# A minibinder for a Burkholderiales response regulator

Our target is a response regulator transcription factor from Burkholderiales.

Target sequence: MPPAYRIAVVESDDLMRQLIVQWLAEAGHTVTVAQPGTLAGLQVDLVIANVSSPRSAAPLVRRLKALQHVPLIVLSARLGRGQGTSAPLIGQLGAAAVLPKPFTHGELMQAVETAMG

Starting binder: SELEKIRKEFLERVEKGKMSEELRKQLEEILEKAIKEGSNPLEAGLNLLMELSDFADKVGPNKDVDKLMDYLDKYLDKVEEEERKRKEKEKNN

Every structure and binding outcome here is a computed prediction, not a measurement.

## The target's arginines and serine loop

We begin with A56G/L76R. The binder's Ala56, on helix 3, has no steady target contact, while Leu76, on helix 4, rests against target Arg63. Predicted affinity class: compromised. The variant has no reliable bound position. Glycine may loosen the helix, or the new arginine may repel Arg63; we can't separate the two.

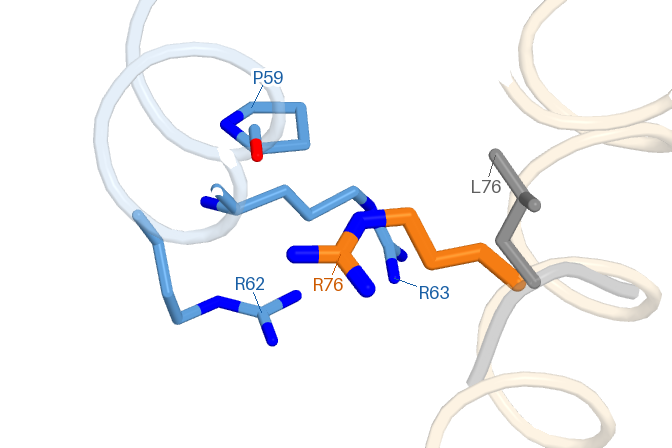
L76R overlaid on the earlier pose, with the old side chain gray, the new one orange, and target Pro59, Arg62 and Arg63 blue. In every panel, a dashed line is a polar contact in that particular model; the description keeps to bonds found in a majority of the models.

Now take L46R/D66W. Binder Leu46, on helix 3, touches target Gly37 and Arg63, and Asp66, on helix 4, forms a salt bridge with target Arg55. For this binder, the pair is predicted to hinder binding. No dependable pose emerges. Adding positive charge beside one arginine and removing another's acidic partner could each be costly.

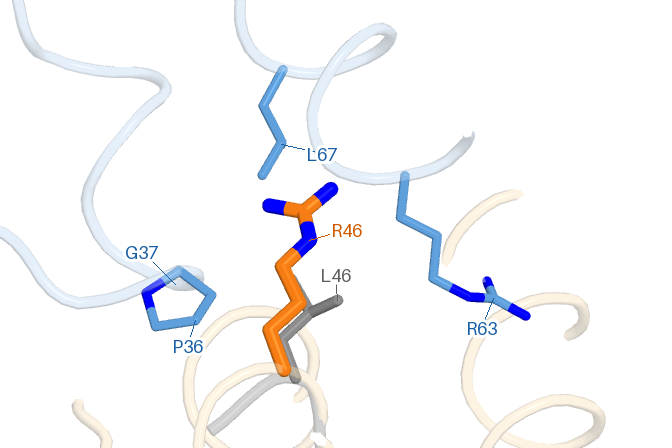
L46R overlaid on the earlier pose, near target Pro36, Gly37, Arg63 and Leu67.

D57E lengthens an acid on helix 3, where Asp57 touches target Ser52 and pairs with Arg78. As for this edit, the modelled variant binds about as well as the current lead, still our starting design, so it isn't kept. Glutamate makes the same contacts, which suggests either length fits.

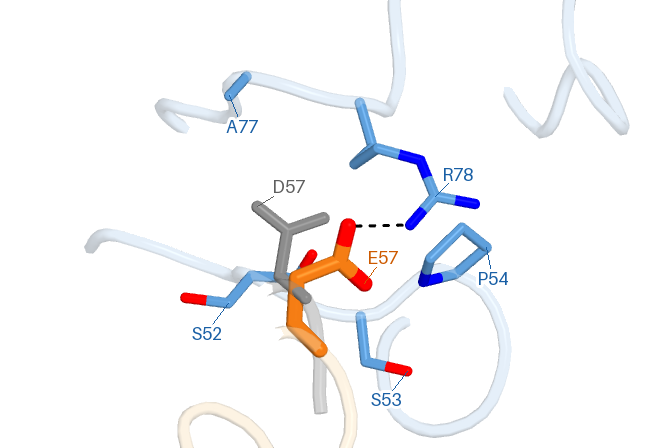
D57E beside target Ser52, Ala77 and Arg78.

Next comes E37R/S53K. Binder Glu37, on helix 2, grazes target Gln35. Binder Ser53, on helix 3, hydrogen-bonds to target Ser56 and to the backbone of the target's own Ser53. If I had to sum up the prediction in a word, it'd be worse. The pose becomes uncertain. Lysine may be too long for this serine loop, though either edit could be responsible.

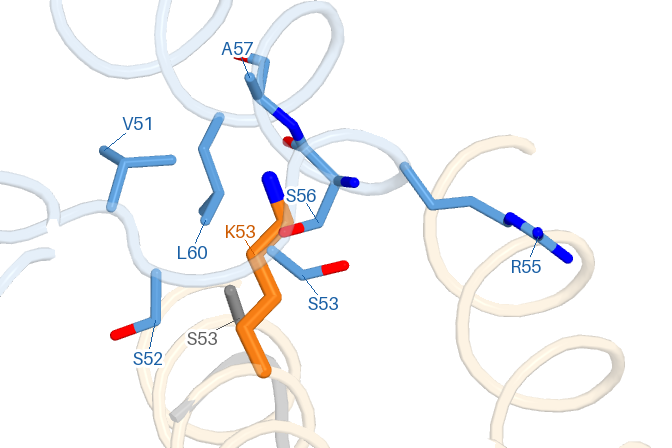
S53K overlaid on the earlier pose, among target Val51, Ser52, Ser53 and Ser56.

L76E puts an acid where the binder's leucine lies against target Arg63. Its computed affinity is compromised. We might have expected a salt bridge, but we get no trustworthy pose. My inference is that this position suits leucine's nonpolar contact with the arginine's carbon chain better than it suits a charge.

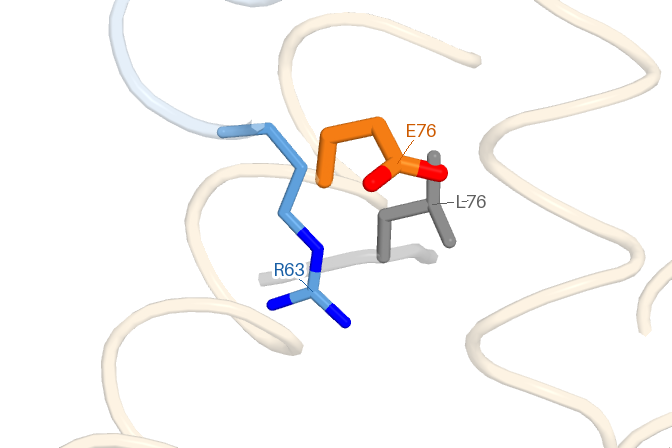
L76E beside target Arg63.

E80R reverses a charge on helix 4, where Glu80 leans on target Arg63 and forms a salt bridge with it. This edit is expected to hinder binding. The binder can't be placed with confidence, probably because an attraction has become a repulsion. The starting design remains the current lead.

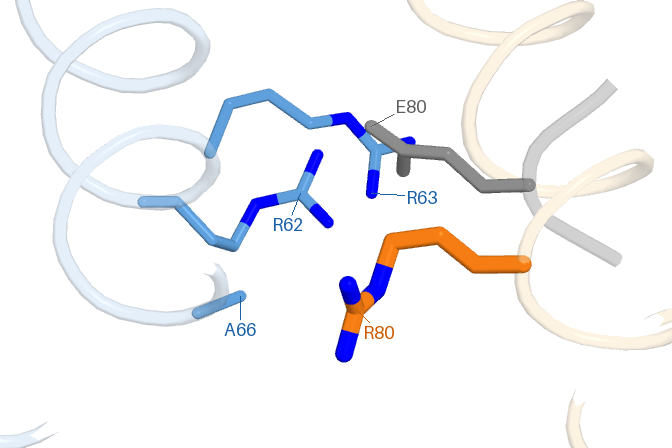
E80R near target Arg62, Arg63 and Ala66.

Consider S53D, at the binder serine that hydrogen-bonds to target Ser53 and Ser56. With this edit, the binder is predicted to hold the target more tightly. Aspartate keeps those bonds, adds one to the backbone of target Ser52, and nestles against Val51, Ser52, Ser56 and Leu60. Binder Asp54 gives up its bond to Ser52. A short carboxylate is a good acceptor for backbone NH groups, which likely explains the gain. We carry S53D forward.

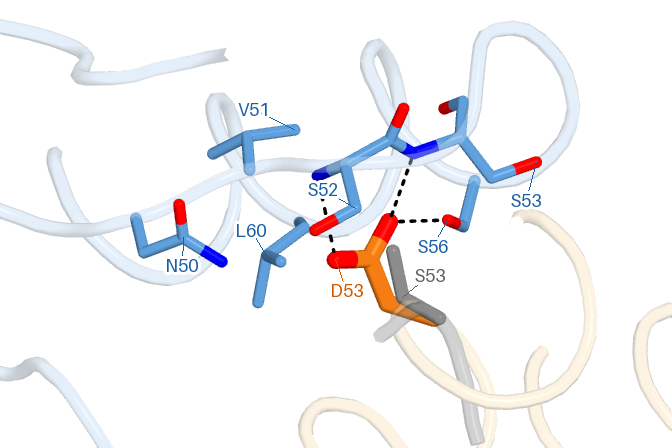
S53D among target Val51, Ser52, Ser53, Ser56 and Leu60.

## Around target Pro36 and Leu60

E43M removes a charge from helix 3, where Glu43 touches target Gly37. In a word, the prediction is worse. Methionine still touches Gly37, but binder Leu46 loses its contact there, while binder Asp54 gains hydrogen bonds to target Ser12 and Ser52. These mixed changes don't clearly explain the result.

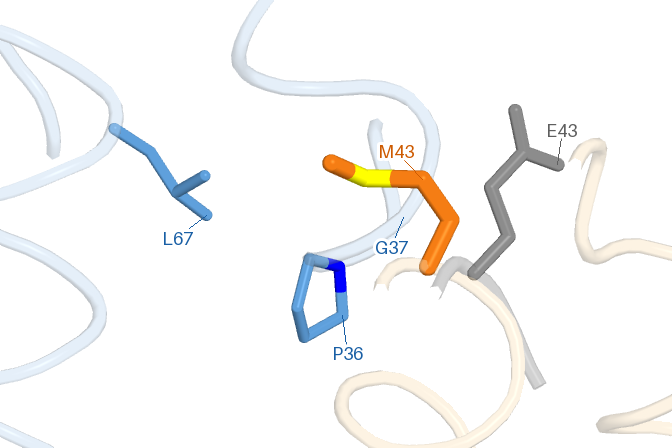
E43M near target Pro36, Gly37 and Leu67.

Now for L49F/D77L. Binder Leu49, on helix 3, meets target Leu60, and Asp77, on helix 4, forms a salt bridge with target Arg63. Predicted affinity class: compromised. Phenylalanine spreads across target Ser56, Pro59 and Leu60, but Leu77 only brushes Arg62 and Arg63, and binder Asp53 loses touch with target Val51. The lost salt bridge may outweigh the added contact, or the ring may disturb its neighbours.

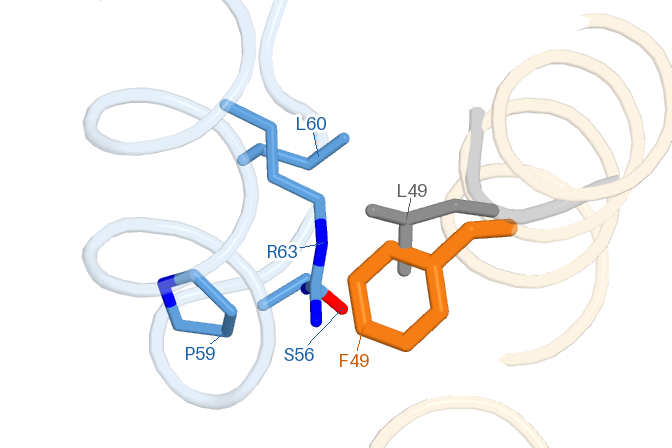
L49F against target Ser56, Pro59, Leu60 and Arg63.

In N47L/L76F, we change binder Asn47, on helix 3, which touches target Gln35 and hydrogen-bonds to the Gly37 backbone, along with the leucine against target Arg63. The pair is predicted to hinder binding severely. There is no reliable pose to inspect. Leucine's side chain can't replace that hydrogen bond, and phenylalanine may crowd Arg63, so both are suspects.

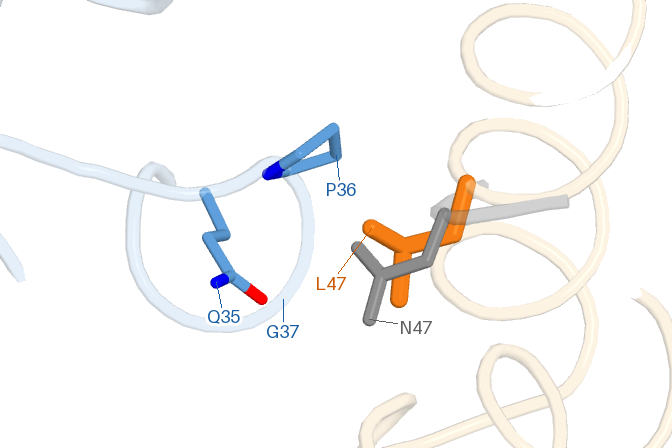
N47L beside target Gln35, Pro36 and Gly37.

N47V/A56N changes that same asparagine, plus binder Ala56, which now grazes target Ser53. Here the modelled variant binds more loosely than the current lead. Val47 touches target Pro36 but lacks the bond to Gly37, and Asn56 scarcely reaches target Arg78. Binder Glu37 also loses its bond to target Gln35. Both nonpolar replacements suggest that Asn47's hydrogen bond matters, though neither is tested alone.

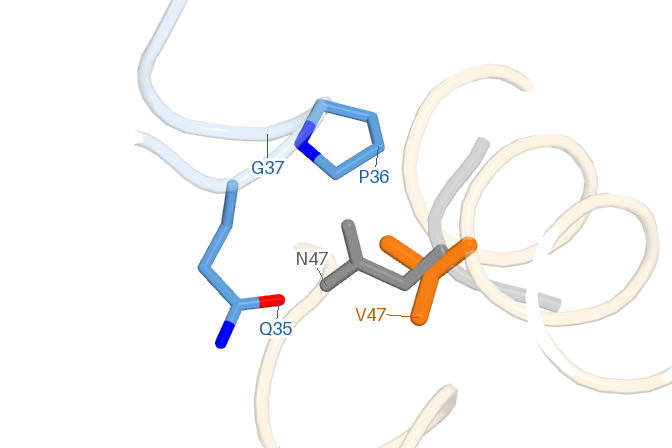
N47V beside target Gln35, Pro36 and Gly37.

Let's look at L42F/M50H, both on helix 3. Leu42 has no steady target contact, and Met50 lies against target Pro36 and Leu60. My word for this prediction is better. Phe42 reaches target Leu67. His50 keeps methionine's partners, adds target Val10, and hydrogen-bonds to the backbone of target Asn50. Wider nonpolar contact and a new polar anchor could each contribute. Both edits join S53D in the current lead.

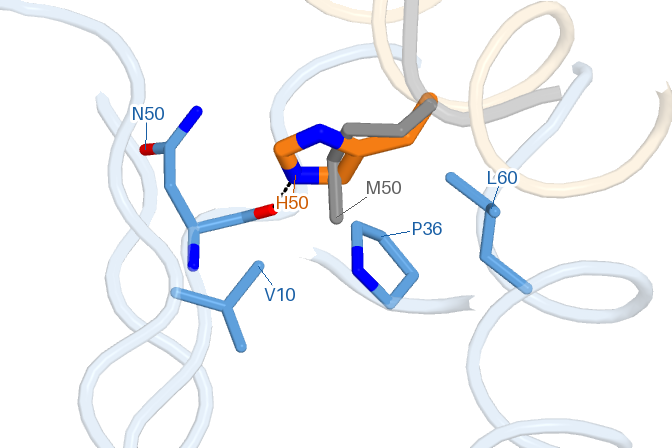
M50H among target Val10, Pro36, Asn50 and Leu60.

## The loops around target Ser12 and Asn50

That brings us to D54Y/D57E, on helix 3. Asp54 hydrogen-bonds to target Ser12 and Asn50 but sits near the like charge of target Glu11; Asp57 touches target Ser52 and Arg78. Predicted affinity class: improved.

Tyr54 lies against target Ser12 and Asp13 and hydrogen-bonds to Asp13. Glu57 bonds to target Asn50 and Ser52 and touches Ala77, while binder Glu51 picks up a bond to Ser12. Plausibly, tyrosine relieves the repulsion while the glutamates take over the old bonding partners. D57E alone changes little in the starting design, which points to tyrosine or the combination, though the background differs. We keep both.

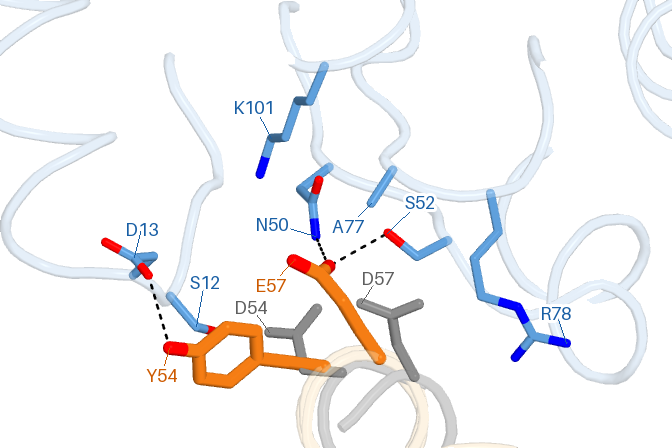
D54Y and D57E among target Ser12, Asp13, Asn50, Ser52, Ala77 and Arg78.

## Along binder helices 3 and 4

L46V/E80A shortens two binder side chains. Leu46 touches target Pro36 and Arg63, and Glu80 forms its salt bridge with Arg63. For this binder, the pair is predicted to hinder binding greatly. Valine keeps both partners and adds target Leu67, but Ala80 has no steady contact, and binder Asn47 loses a bond to target Gln35. The missing salt bridge is a likely cause, consistent with E80R, although valine may share the blame.

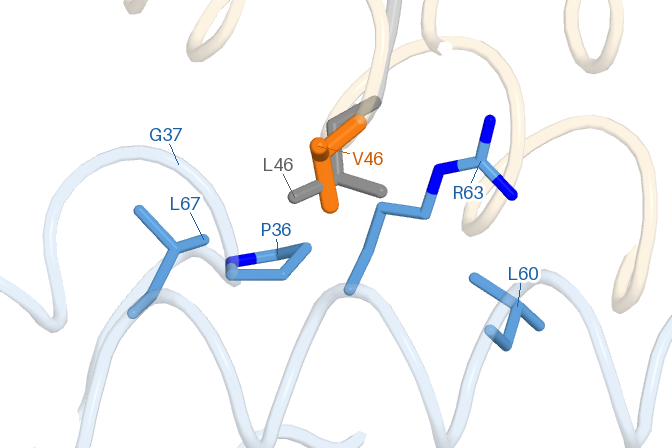
L46V near target Pro36, Arg63 and Leu67.

Y71W enlarges a ring on helix 4, where Tyr71 makes no steady target contact. With this edit, the binder is expected to bind much like the current lead. Tryptophan makes no steady contact either, which probably explains why, even though binder Glu37 and Asn47 lose their bonds to target Gln35. We stay with tyrosine.

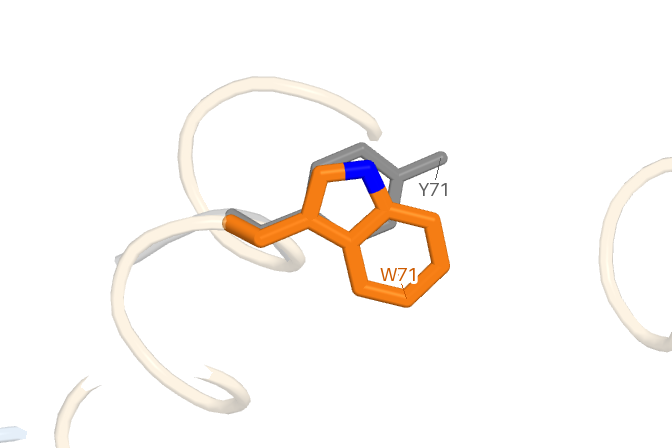
Y71W, with no target residue close enough to draw.

L49V trims the binder leucine that meets target Leu60. Summed up in a word, the prediction is worse. Valine still reaches Leu60 and binder Asp53 gains contacts, but binder Phe42, His50 and Asp73 lose touch with target Leu67, Leu60 and Pro59, respectively. The shorter, beta-branched side chain may shift how the helix sits, and it isn't kept.

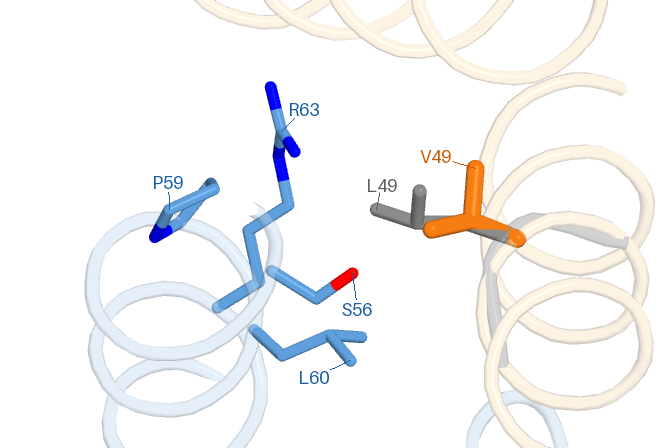
L49V against target Ser56, Pro59, Leu60 and Arg63.

## The whole interface

The best design overall carries L42F/M50H/S53D/D54Y/D57E. Its predicted binding is far better than the starting design's, and its interface is modelled with confidence.

Final sequence: SELEKIRKEFLERVEKGKMSEELRKQLEEILEKAIKEGSNPFEAGLNLLHELDYFAEKVGPNKDVDKLMDYLDKYLDKVEEEERKRKEKEKNN

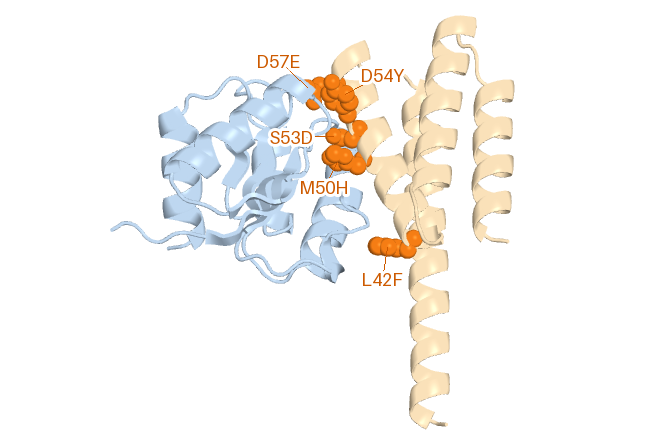
The final complex, with the target pale blue, the binder pale orange, and side chains that differ from the start as orange spheres.

So what does this target want? On binder helix 3, the predictions favor hydrogen-bonding side chains matched to the target's loops. The clearest case is aspartate at 53, against the backbone of target Ser52 and Ser53. Binder Asn47, His50, Tyr54 and Glu57 extend that network, though their evidence comes from paired edits. Alongside them, the predictions favor nonpolar contact from binder Phe42, Leu46 and Leu49, and glutamate over methionine at 43.

On helix 4, they favor acids facing the target's arginines: Asp66 and Asp70 by Arg55, Asp73 by Arg62 and Arg63, and Asp77 and Glu80 by Arg63. The exception is binder position 76, where leucine does better than glutamate.

The predictions argue against putting positive charge near those arginines, removing their salt bridges, making binder position 47 nonpolar, or shortening Leu49. And a new contact alone is no promise of better predicted binding, so always ask what an edit gives up to make it.